The target was a transcriptional antiterminator from Gammaproteobacteria, or possibly one domain of it.

Target sequence: MMPVQPLSCDLHDYIEIACLYSYALKLTLTDSTVINAVAIDTKTSNKQEFIVVKDVKVESGKPEWTDNEHSLVEIPLKSLDKIEALSLNAKFGVIKF

The site centred on a helical stretch from C9 to Y21, where acidic D10, D13 and E16 lay beside a hydrophobic patch of Y14, I17, L20 and Y21. Strand residues D41 to T44 and loop residues K47 and K91 bordered it.

The starting binder was an 88-residue minibinder: SEERRRIAAKILRRAYNRLERVLKYYGEEAMEIYYESMRRRFKELSDFSPHEVDLLFDFVLRMIKSGKKLDPEAYKELMKRLARERIQ

The two are predicted to dock like this:
């Protein structure tokens, strides 16, 4: 029996807060890619949850998408290992997924 | 203020969309779990007071349970209450 992955509601709540206030985030992906981006929205497609971000800047790694400062990027929540709020007065710091 | 109204409207839209999807795909028990989790987190991490968050989330829950489109008059009254009940 596989665990029910859609019930990770606590972690998703932090993403919603980041989007609500448009936090700048440092995102560490499960493939060790590290990027900086601004949280914009969440999206659900085929029962998979995504964070939509803008102003992506790659700190390390080689992600499959192309860096385009004017493009929105959709990142699956399941590919996130860690997020860090970079905004000065952010209400959370580091959240490990 | 206009900024607070804008953020409150975003909270309503985001919470409604997420909780309606949870209800649709996973049922009422799951939606109630997500509702309480979101409500607690927004009390902790938003710029609204615990009472103001409760007002917002109660409105969301009523919209979901009624299955009805947004009542414009109830929305206007909610926004007026939020403006009057600031706790800063």
């Amino acid at each position: 029996m596989m665990p029910v992955q859609p019930l990770s509601c606590d972690l998703h709540d932090y993403i919603e807060i980041a989007c609500l206030y448009s936090y700048a985030l440092k995102l560490t992906l499960t493939d060790s890619t590290v990027i900086n981006a601004v949280a914009i929205d969440t999206k659900t497609s085929n029962k998979q949850e995504f964070i939509v971000v803008k102003d992506v800047k790659v700190e390390s790694g080689k992600p499959e998408w192309t860096d385009n400062e004017h493009s929105l990027v959709e990142i699956p929540l399941k590919s996130l290992d860690k997020i860090e709020a970079l905004s000065l007065n952010a209400k959370f710091g580091v959240i490990k997924f | 203020s206009e900024e607070r109204r804008r953020i409150a409207a975003k909270i309503l839209r985001r919470a409604y969309n997420r909780l309606e999807r949870v209800l649709k795909y996973y049922g009422e028990e799951a939606m109630e779990i997500y509702y309480e989790s979101m409500r607690r987190r927004f009390k902790e991490l938003s710029d609204f007071s615990p009472h103001e968050v409760d007002l917002l989330f109660d409105f969301v829950l009523r919209m979901i349970k009624s299955g009805k489109k947004l009542d414009p008059e109830a929305y206007k009254e909610l926004m007026k209450r939020l403006a009057r009940e600031r706790i800063q």

It met the site with two helices and the loop after the second. All mutations below were in the binder. Every structure and outcome came from computational prediction, and none was tested experimentally.

## Variant 1

Y to F at position 26 and L to N at position 45 gave a large predicted loss. In the first helix, F26 still touched target P6. In the second, L45 had rested on target Y14, I17 and K91, and N45 no longer reached Y14. A small polar amide probably suited this patch poorly, though neither mutation was tested alone.

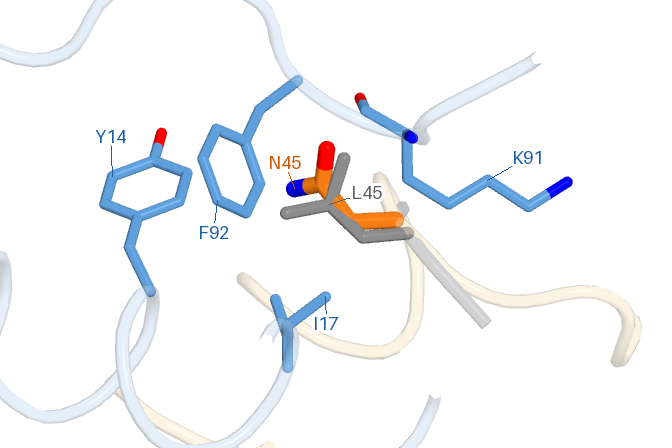
L to N at position 45 near target Y14, I17 and K91, with the old side chain gray, the new one orange and target residues blue. The close-ups each come from a single predicted structure, whose polar contacts are dashed; a bond that most other predictions lack is treated as absent in the text.

## Variant 2

F to V at position 42 and D to F at position 47 were expected to reduce affinity sharply. The model could not place the binder reliably. F42 had covered target E16, I17 and L20, while loop residue D47 had contacted target Y21 and paired with K91. Losing the ring, the charge or both could have been responsible.

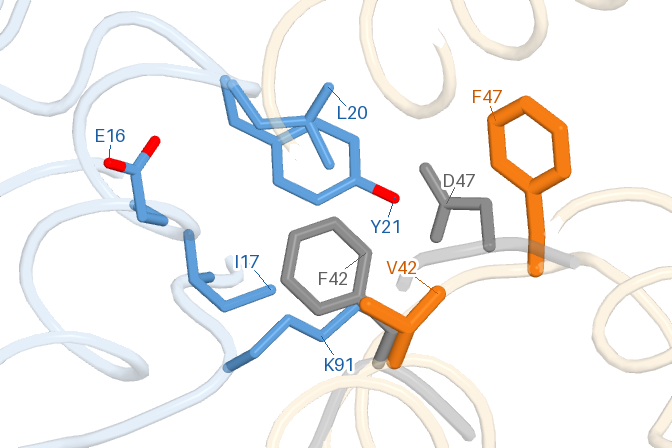
F to V at position 42 and D to F at position 47, with target E16, I17, L20, Y21 and K91.

## Variant 3

K to I at position 10 and S to L at position 37 were expected to hurt badly. No dependable pose emerged. K10 had hydrogen-bonded to the backbone of target L20, and S37 to target D13. Neither hydrocarbon side chain could supply such a bond.

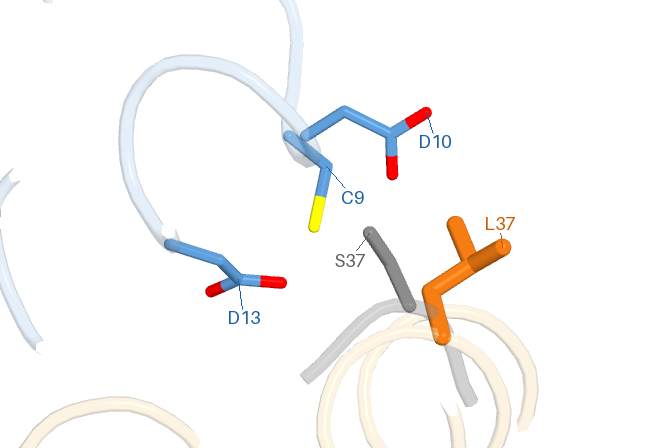
S to L at position 37, beside target C9, D10 and D13.

## Variant 4

Three mutations, K to V at position 10, Y to E at position 34 and D to I at position 47, brought a large predicted loss. The binder's placement was uncertain. Besides removing the polar groups of K10 and D47, the variant replaced a ring on target C9 with a carboxylate, which the nearby target acids may have repelled.

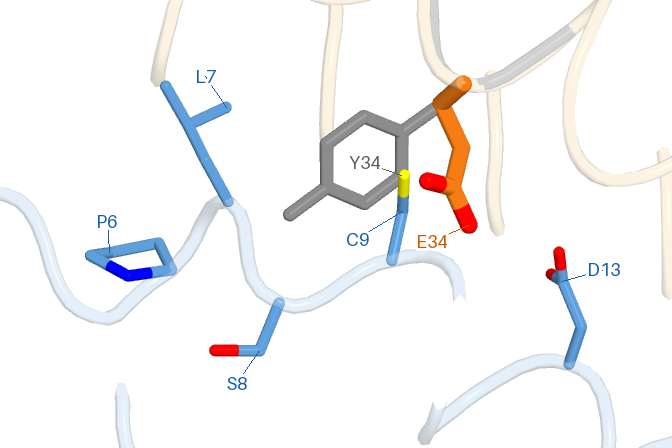
Y to E at position 34, laid onto the earlier design's pose, near target P6, C9 and D13.

## Variant 5

With R to S at position 21 and F to V at position 42, predicted affinity fell steeply. R21 had hydrogen-bonded to target T44, whereas S21 made no lasting contact. V42 only grazed target I17, leaving E16 and L20. Both replacements seemed too short to reach the old partners.

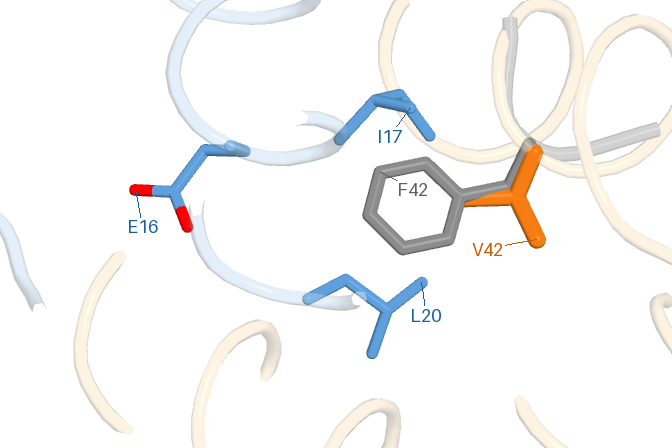
F to V at position 42, facing target E16, I17 and L20.

## Variant 6

R to L at position 21 and L to K at position 45 were expected to reduce affinity. L21 merely brushed target T44, without the hydrogen bond. K45 kept target I17 and K91 and bonded to the K91 backbone, but lost Y14. The new bond apparently did not make up for what was removed.

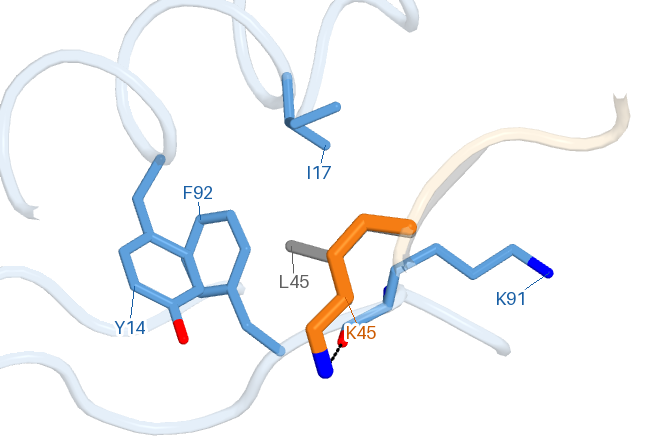
L to K at position 45, among target Y14, I17 and K91.

## Variant 7

A large predicted loss followed I to V at position 11, L to Q at position 45 and D to A at position 47. The pose shifted, although V11 still met target L20 and Q45 kept the leucine's partners. A47 retained its backbone hydrogen bond to target Y21 but lost the packing there and the K91 salt bridge. That loss, or glutamine's polarity in a hydrophobic patch, may have mattered.

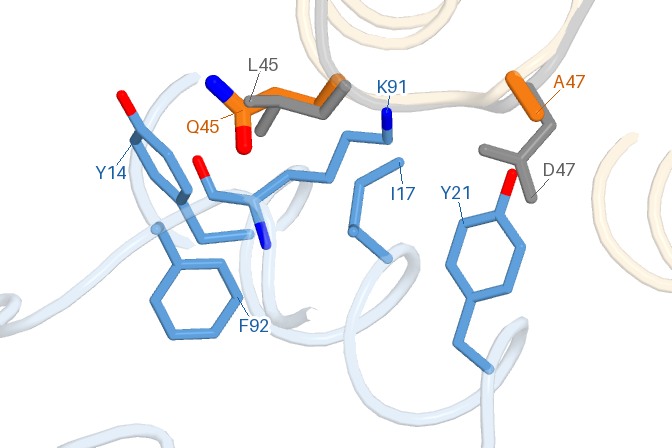
L to Q at position 45 and D to A at position 47, with target Y14, I17, Y21 and K91.

## Variant 8

I to V at position 11 and D to T at position 47 left predicted affinity about the same, and were not carried forward. V11 stayed on target L20, which suggested valine was not the main problem in variant 7. T47 gave up the K91 salt bridge but kept its contacts with target Y21 and added a hydrogen bond to it. The charge therefore seemed dispensable when another polar contact replaced it.

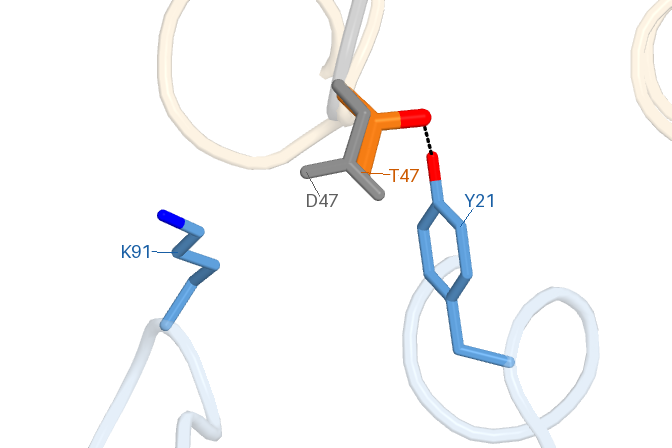
D to T at position 47, next to target Y21 and K91.

## Variant 9

Y to I at position 26 and Y to M at position 34 were expected to hurt. I26 lost the tyrosine's contact with target P6, while M34 still lay against target C9. These modest changes offered no firm explanation.

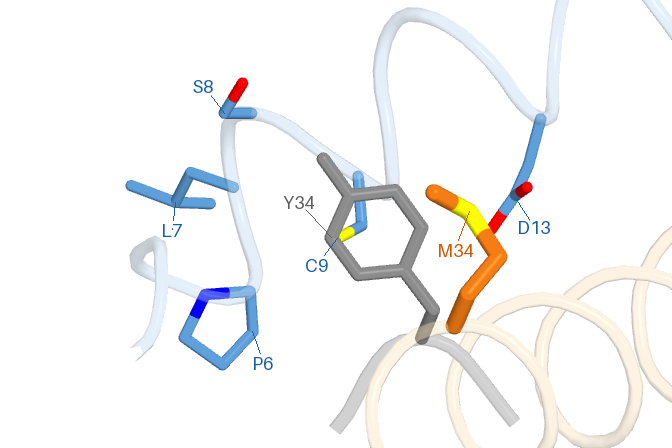
Y to M at position 34, near target P6 and C9.

## Variant 10

No clear change in affinity was predicted for L to I at position 12, Y to K at position 26 and Y to S at position 34, and they were not kept. Position 12 stayed off the interface, K26 left target P6, and S34 scarcely reached target C9. Binder I7 gained a contact with target Y21. Neither tyrosine appeared essential, so losing P6 was unlikely to be the whole explanation for variant 9.

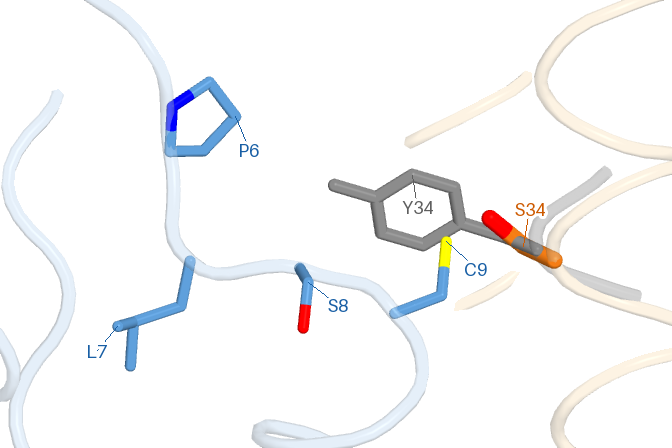
Y to S at position 34, with target P6, S8 and C9.

## Variant 11

K to F at position 10, L to W at position 45 and D to I at position 47 were expected to reduce affinity greatly. No reliable complex was obtained. The side-chain bonds to target L20 and K91 were no longer possible, and tryptophan may have crowded the space by target Y14 and I17.

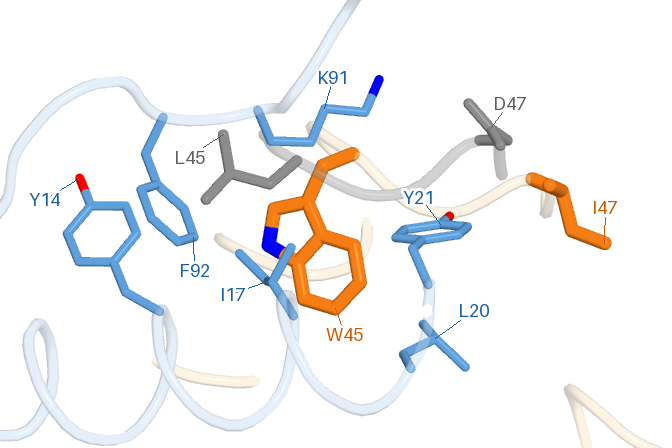
L to W at position 45 and D to I at position 47, with target Y14, I17, Y21 and K91.

## Variant 12

R to T at position 41 and S to T at position 46 were expected to enhance affinity. In the second helix, R41 had formed a salt bridge with target D10 and contacted D13 and Y14. T41 kept only D13, now with a hydrogen bond. Loop residue T46 touched target Y21 as serine had. A compact donor at D13 or an extra methyl by Y21 may have improved the fit. Both mutations were carried forward in the best design so far.

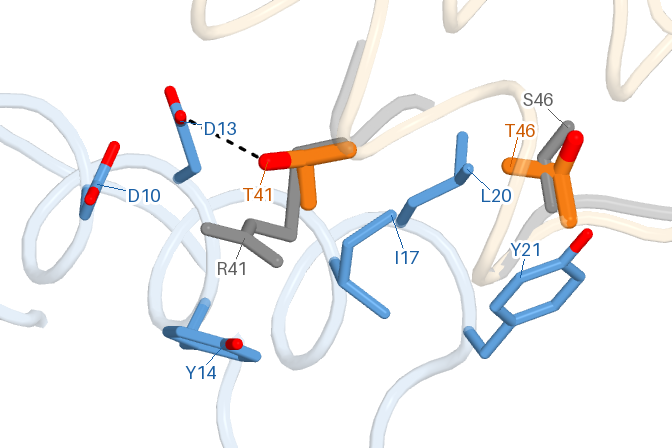
R to T at position 41 and S to T at position 46, with target D10, D13, Y14 and Y21.

## Variant 13

On this new background, R to H at position 14, R to A at position 18 and L to M at position 45 produced a predicted loss. H14 traded salt bridges with target E16 and D41 for a hydrogen bond and a packing contact. R18 had paired with target D13 and touched C9, H12 and E16, whereas A18 only skimmed E16. Since M45 kept the leucine's partners, less positive charge facing the acids was a plausible cause.

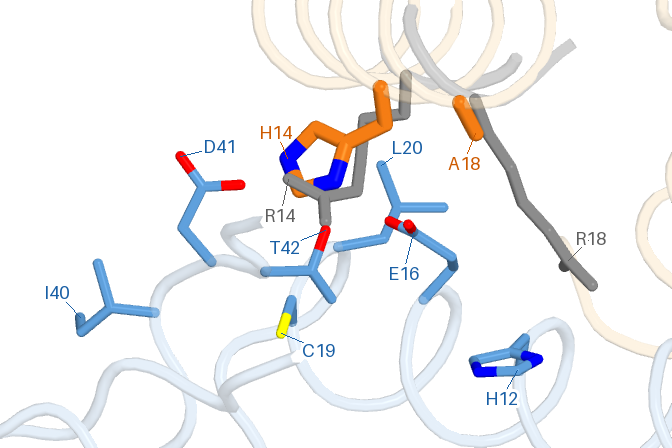
R to H at position 14 and R to A at position 18, with target H12, E16, C19 and D41.

## Variant 14

I to L at position 11 and D to G at position 47 were expected to hurt severely. The pose became unreliable. Leucine changed the shape offered to target L20, while glycine removed the partner for target K91 and may have loosened the loop.

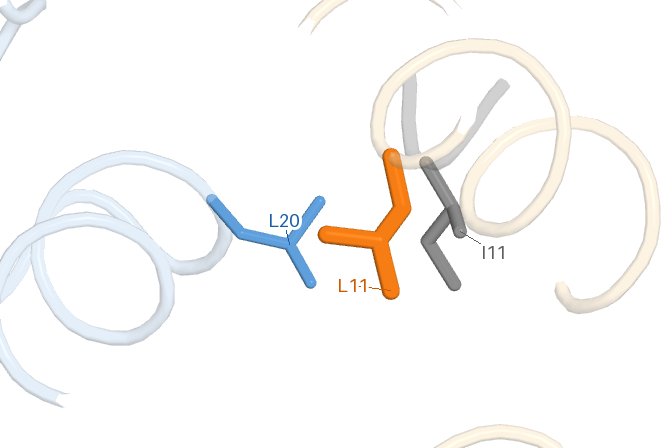
I to L at position 11, beside target L20.

## Variant 15

The predicted loss was large for S to K at position 37 and T to F at position 46. The model found no convincing placement. S37 had sat against target C9 and bonded to D13, and T46 had touched target Y21. Although lysine complemented the acids in charge, either replacement may have been too bulky.

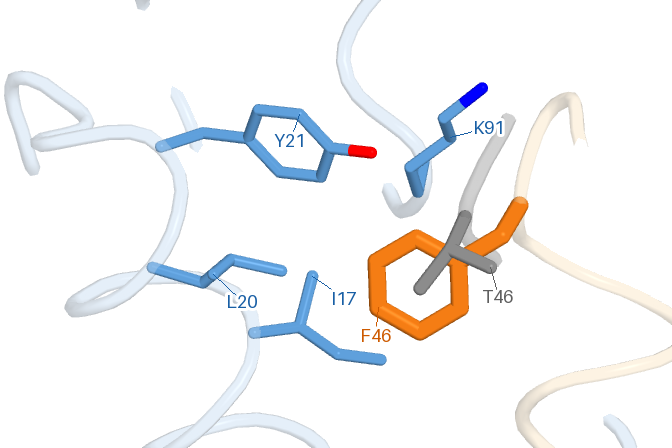
T to F at position 46, near target I17, L20 and Y21.

## Variant 16

I to R at position 33, Y to A at position 34 and E to R at position 44, all in the second helix, gave a predicted gain. R33 and A34 only grazed target C9, where Y34 had packed. E44 had made no steady contact, but R44 hydrogen-bonded to target Y14. Binder R18 lost its contacts with target D13 and E16. The new bond and added positive charge near an acidic surface may have helped, though no mutation was isolated. All three were kept.

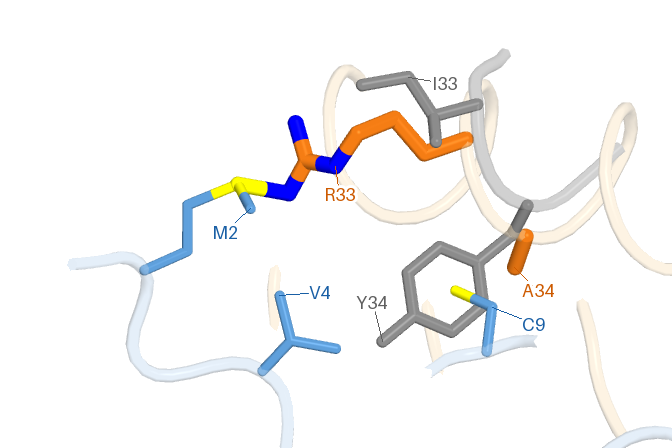
Y to A at position 34 and I to R at position 33, with target M2, V4 and C9.

## The best design and what the target favored

Variant 16 was the best overall, with a confidently modelled interface and a predicted gain over the start. It carried R33, A34, T41, R44 and T46.

Final sequence: SEERRRIAAKILRRAYNRLERVLKYYGEEAMERAYESMRRTFKRLTDFSPHEVDLLFDFVLRMIKSGKKLDPEAYKELMKRLARERIQ

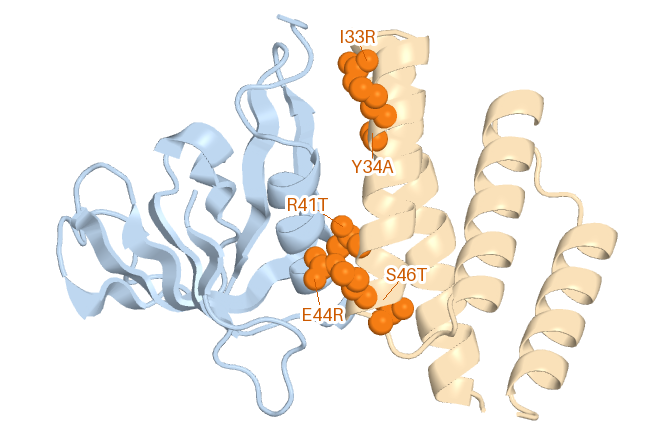
The final complex, with the target pale blue, the binder pale orange and side chains that differ from the start as orange spheres.

Because mutations came in groups, the preferences at single positions remained inferences. The predictions favored hydrophobic cover for target Y14, I17 and L20 from binder I7, I11, F42 and L45, with valine tolerated at position 11. Around this they favored long basic side chains: K10 at the target L20 backbone, R14 at E16 and D41, R18 at H12 and E49, R21 at T42 and T44, R40 at D10 and R44 at Y14.

Small hydroxyl side chains suited binder positions 37 and 41, facing target D13, and position 46, by target Y21. Position 47 accepted aspartate or threonine, and positions 26 and 34 did not require rings. The predictions argued against shrinking F42, replacing L45, stripping the first helix of its interface charges, adding bulk at 37 or 46, and putting a nonpolar residue or glycine at 47.